# Swapping side chains in a minibinder against a yeast glutaredoxin domain

The target is a glutaredoxin domain-containing protein from Saccharomycetales.

Target sequence: MVSAQTTEKVKQLIKTKPVFIASKTYCPYCSATKKTIEQITKEAYVLELDEEADGAEIQEALLELTGQRTVPNVFIGGQHIGGNSDVQVLKSQDKLEEKIKAVL

Starting binder: SEEEEDEGLSEEDKEILSREFRRKMARPLRKKAKARGISWKSSDAALKAIIYDMFKDFESDMSEKEKKRMARRVIRQYRREMRAAQ

Every structure and binding effect here is predicted by computer rather than measured.

## D57M

Q: Is the D57M candidate predicted to retain less affinity than the starting binder?

A: Yes, it retains less. Binder D57, in helix 4, forms a salt bridge with target K24, a hydrogen bond with target Q59 and a backbone hydrogen bond with target V71. Methionine lacks the charge and polarity for the first two, which may explain the loss, though this candidate cannot be placed reliably. The starting binder remains the running best.

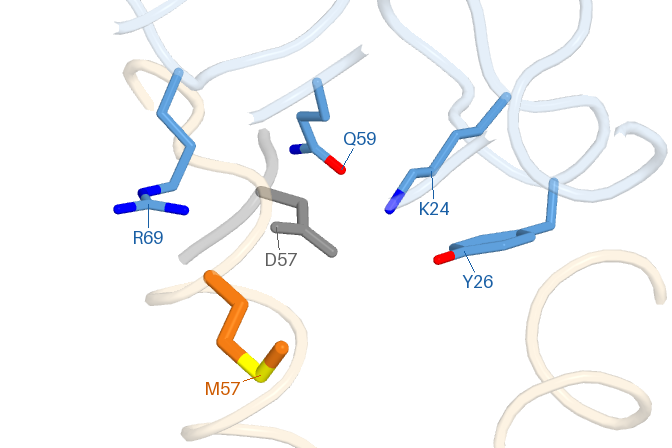
D57M laid onto the earlier design's pose, with the old side chain gray, the new one orange and target K24, Y26, Q59 and R69 blue. Only one of the repeated predictions is pictured each time, with dashes for its possible hydrogen bonds; the description keeps to bonds found in a majority of the models.

## K24M

Q: With K24M, would the binder be expected to hold the target more firmly?

A: No, about as firmly as before. The binder's K24, in helix 3, only grazes target T25, Y26 and S31, and methionine still brushes the first two. Such light contact probably leaves little to gain or lose. Lysine stays.

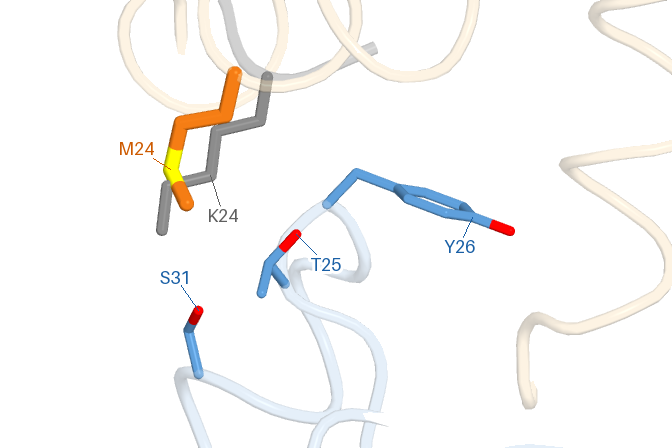
The binder's K24M swap beside target T25, Y26 and S31.

## L9W

Q: What does L9W do to the modelled interaction?

A: Nothing notable; the interaction holds. Neither leucine nor tryptophan makes lasting contact with the target from this binder loop, so the larger ring appears to have nothing to grip. Binder E59 picks up packing against target N84, without evident benefit. The swap is dropped.

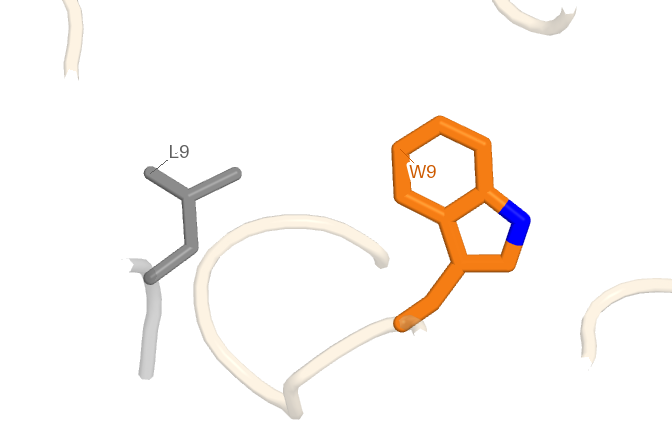
L9W with the old binder laid onto the new pose, and no target residue near enough to draw.

## F58S

Q: Does F58S raise, lower or preserve predicted binding?

A: It lowers it. Binder F58 sits in a loop and rests against target Y26, C27, P28 and Y29. Small, polar serine presumably cannot cover this largely hydrophobic patch, although its own contacts are uncertain because the candidate has no dependable pose. F58 stays.

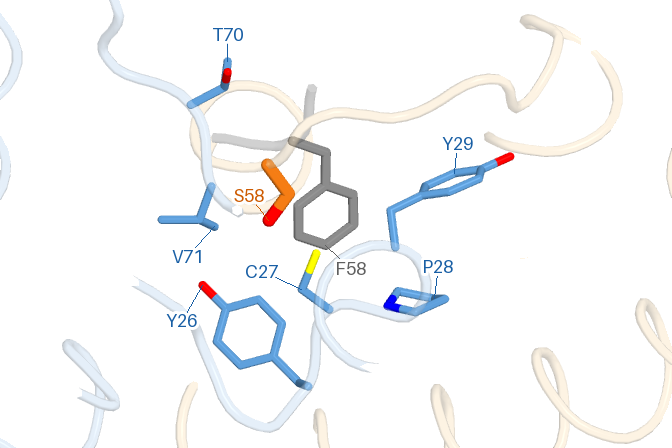
F58S with target Y26, C27, P28, Y29, T70 and V71.

## F58Y

Q: Say we put F58Y into the binder. Gain, loss or no real change in computed binding?

A: Loss. Tyrosine keeps the ring that lies against target Y26 through Y29 and adds only a hydroxyl. The patch may have no room or hydrogen-bond partner for that group, but the modelled complex is too uncertain to tell. Phenylalanine is retained.

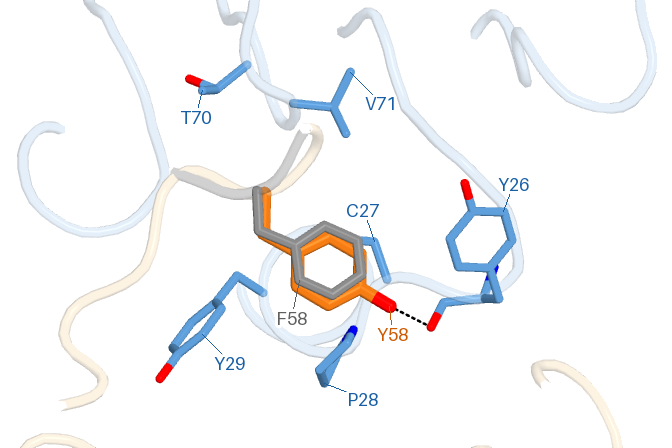
F58Y with target Y26 through Y29, T70 and V71.

## K32R

Q: Does K32R reduce the binder's predicted affinity?

A: No, it raises it. Binder K32, in helix 3, has no consistent target partner. Arginine comes close to target K24, a pairing of positive charges that does not explain an improvement. Binder E59 gains packing against target N84, but that also happens with L9W to no effect. K32R is carried forward into the running best.

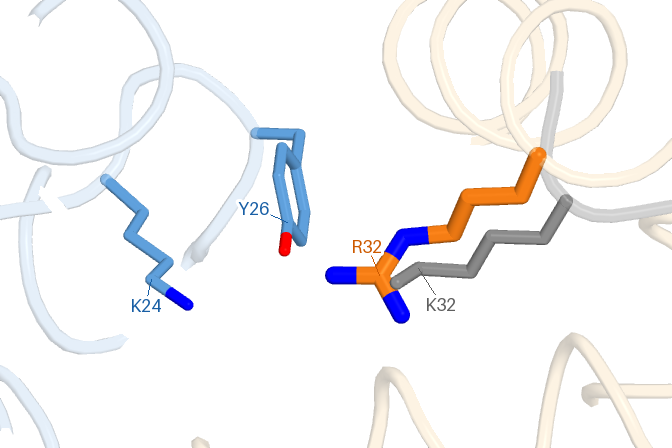
K32R near target K24 and Y26.

## E59P

Q: Is the E59P candidate predicted to retain less affinity than the running best?

A: Yes, it retains less. From its loop, binder E59 makes a backbone hydrogen bond with target V71, lies against target G83 through S85, and hydrogen-bonds to S85 and the backbones of N84 and S85. Proline has neither a carboxylate nor a backbone NH, so it probably gives up much of this network, though no trustworthy pose confirms that. E59 stays.

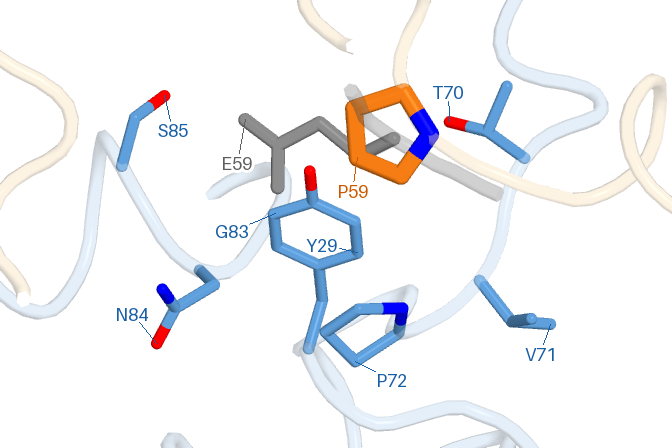
E59P among target Y29, T70, V71, P72, G83, N84 and S85.

## K24V

Q: Would K24V give the binder a firmer predicted hold?

A: No, a weaker one. In the running best, binder K24 leans on target Y26. Valine does too, and binder D57 even gains a hydrogen bond to that tyrosine, so the contacts leave the loss unexplained. One possibility is that branched valine suits helix 3 less well than lysine or the tolerated methionine. The swap is dropped.

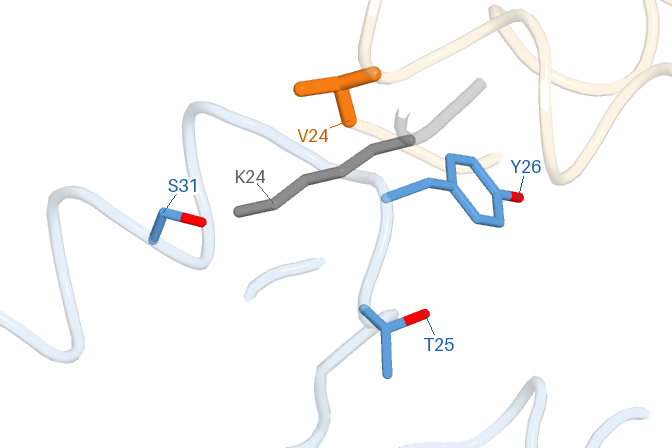
The binder's K24V swap beside target T25, Y26 and S31.

## I16L

Q: What does I16L do to the computed interaction?

A: Very little; it holds. In the binder's helix 2, isoleucine and leucine both nestle against target P28 and Y29. They match in size and are similarly hydrophobic, and this surface seems indifferent to where they branch. The running best keeps I16.

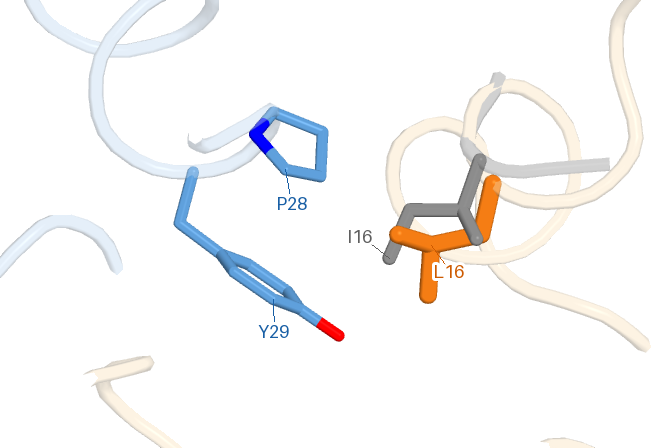
I16L against target P28 and Y29.

## E66L

Q: Does E66L raise, lower or preserve predicted binding?

A: It raises it, by a large margin. Neither glutamate nor leucine steadily touches the target from this position in the binder's helix 5, so direct contacts offer no explanation. Leucine favors helices and removes a negative charge, and either might help indirectly. E66L joins K32R in the running best.

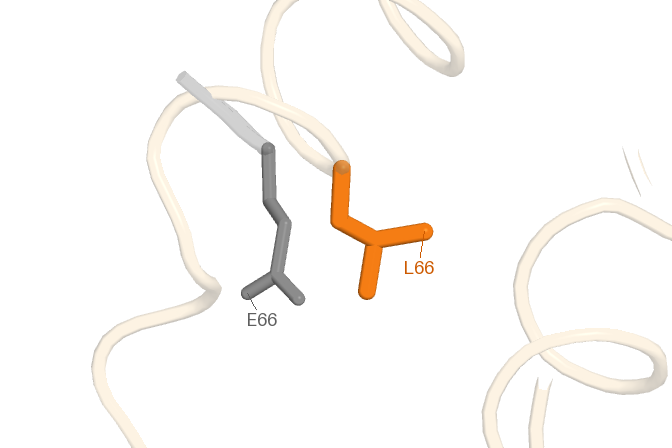
E66L, with no target residue close enough to draw.

## F58H

Q: Say we build F58H into the binder. Is the prediction a gain, a loss or no real change?

A: A large loss. Histidine still meets target Y26, C27 and Y29, but loses phenylalanine's contact with target P28. A smaller, more polar ring probably covers the patch poorly, and a new hydrogen bond from binder D57 to target Y26 does not make up the difference. F58 stays.

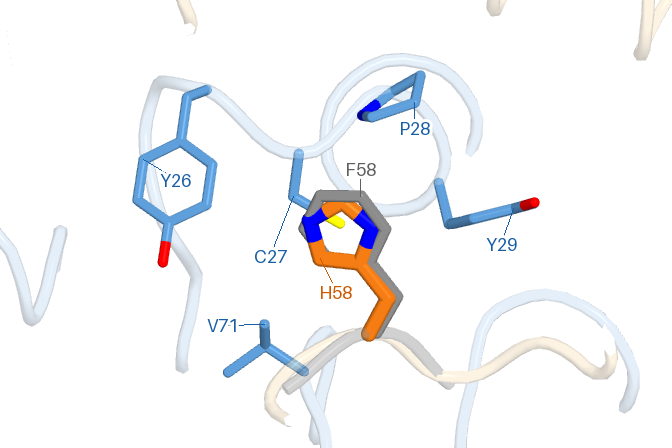
F58H with target Y26 through Y29 and V71.

## F21N

Q: Does F21N reduce the binder's modelled affinity?

A: No, it raises it. Binder F21, in helix 3, touches target P28 and S31, while asparagine touches only the proline. Two hydrogen bonds appear elsewhere, from binder K24 to target S31 and from binder R32 to target Y26. Removing the bulky ring may let these polar side chains reach their partners. F21N enters the running best.

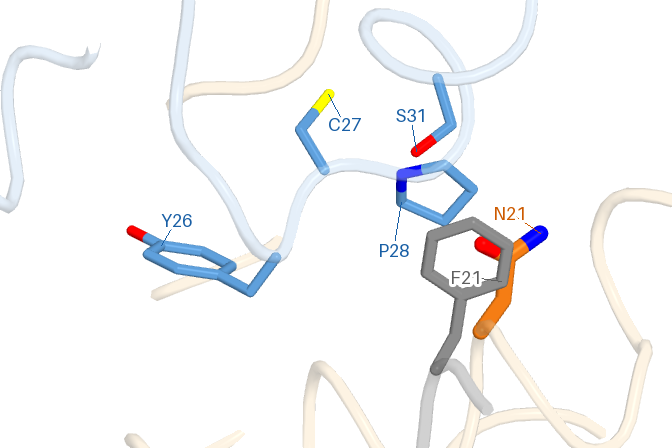
F21N beside target Y26, C27, P28 and S31.

## L66M

Q: Is the L66M candidate expected to retain less affinity than the running best?

A: No, it retains about the same. Binder L66 now just skims target Y29. Methionine makes no lasting contact, and binder M25 also loses its packing against target Y26. That both side chains serve suggests position 66 benefits from a nonpolar, helix-friendly residue more than from any particular contact. Leucine stays.

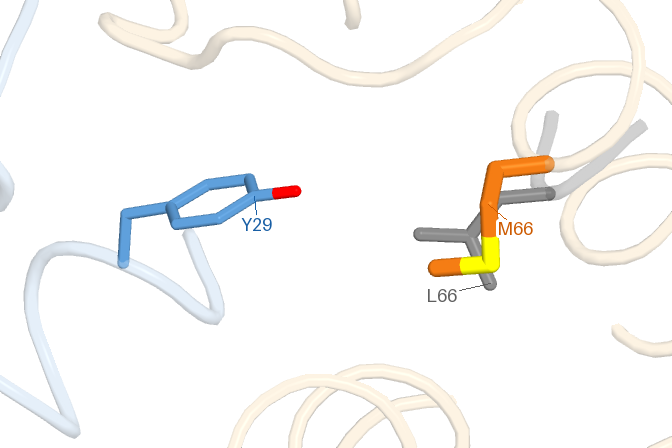
L66M with target Y29.

## S60P

Q: With S60P, would the binder be predicted to hold on more firmly?

A: Yes, more firmly. Serine and proline both sit against target Y29, so the partner is unchanged. Proline's ring often pairs well with an aromatic face, and it may also stiffen the binder loop that carries F58 and E59. S60P is added to the running best.

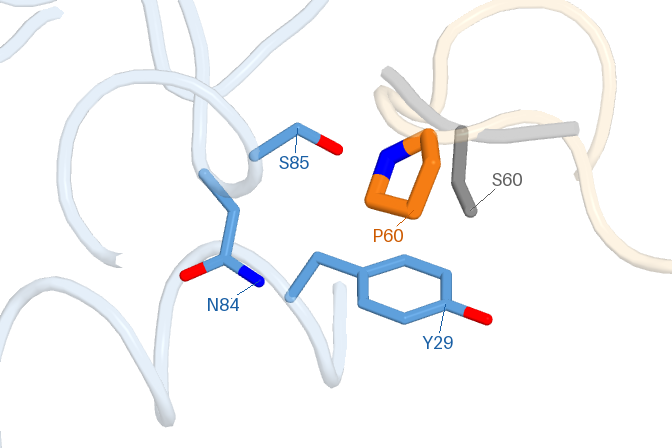
S60P with target Y29, N84 and S85.

## F58I

Q: What does F58I do to the predicted interaction?

A: It loosens it greatly. Isoleucine keeps contact with target Y26 and C27 but no longer reaches target P28 or Y29. Being hydrophobic is apparently not enough here, as a short, branched side chain spans less of the patch than a flat phenyl ring. F58 is kept.

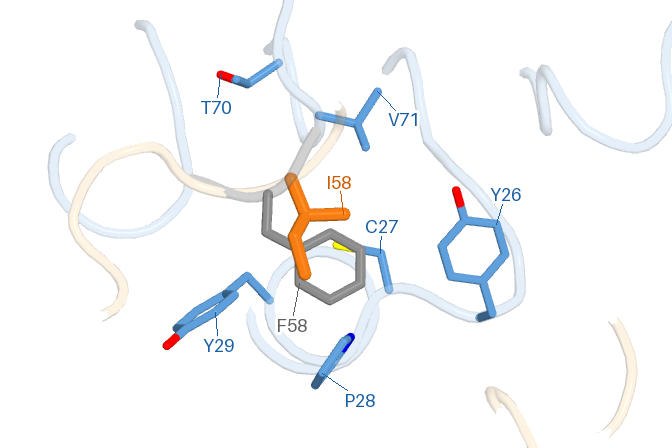
F58I with target Y26 through Y29, T70 and V71.

## D57N

Q: Does D57N raise, lower or preserve computed binding?

A: It preserves it. Asparagine gives up the salt bridge to target K24 and the hydrogen bond to target Q59, but keeps the backbone bond to target V71 and settles against target R69. The charge therefore looks dispensable in this background, and methionine's earlier loss may owe more to its length or greasiness. D57 stays.

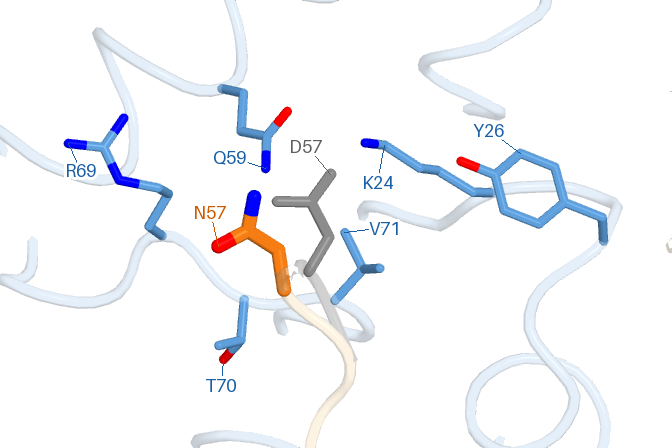
D57N among target K24, Y26, Q59, R69, T70 and V71.

## E59P alongside P60

Q: Say we put E59P into the running best, which now has P60. Gain, loss or no real change in predicted binding?

A: No real change. Binder E59's hydrogen bonds to target V71, N84 and S85 disappear, as does its closeness to the like-charged target D86. The new proline takes over from binder P60 against target Y29. Since this swap is a loss in the earlier background, the intervening swaps may make the network less necessary, though none can be singled out. E59 stays.

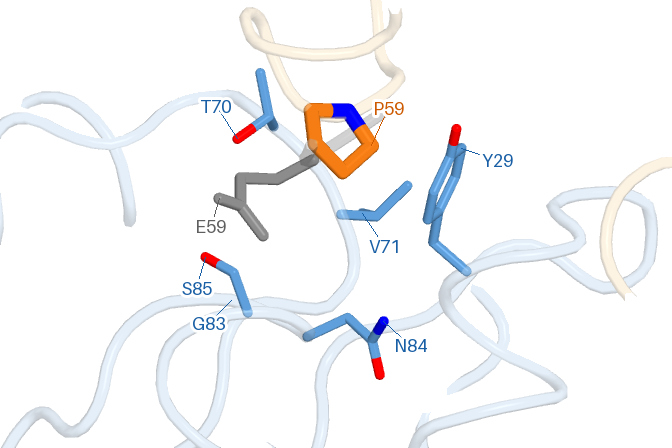
E59P with target Y29, T70, V71, G83, N84 and S85.

## The overall best: F21N, K32R, S60P and E66L

The candidate with these four swaps is predicted to bind far better than the starting binder, and its interface is modelled with confidence.

Final binder: SEEEEDEGLSEEDKEILSRENRRKMARPLRKRAKARGISWKSSDAALKAIIYDMFKDFEPDMSEKLKKRMARRVIRQYRREMRAAQ

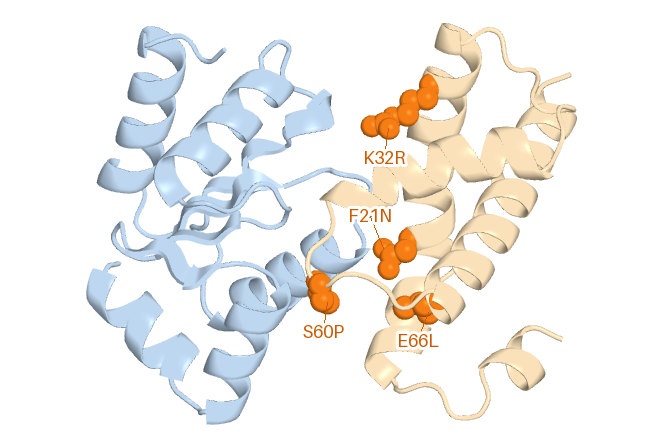
The whole final complex, with the target pale blue, the binder pale orange and the side chains that differ from the start as orange spheres.

## What this target wants from a binder

Above all, the predictions favor covering target Y26 through Y29 with phenylalanine at binder position 58. Serine, tyrosine, histidine and isoleucine all do worse, which points to a need for a flat, nonpolar ring of just that size. Around it, binder M25, P28 and M54 meet target Y26, binder M62 meets target Y29, and either isoleucine or leucine at binder position 16 covers target P28 and Y29.

Next to that ring, the predictions favor a short polar side chain at binder position 57, aspartate or asparagine, and proline at 60. Glutamate is the safer choice at 59, where it bonds to target V71, N84 and S85 and where proline's effect depends on the background.

Farther out on the binder, they prefer asparagine to phenylalanine at 21, arginine to lysine at 32, and leucine or methionine to glutamate at 66, although direct contacts do not explain the last two positions. The swaps they advise against are methionine at 57, valine at binder position 24 and, most consistently, the tested replacements for F58.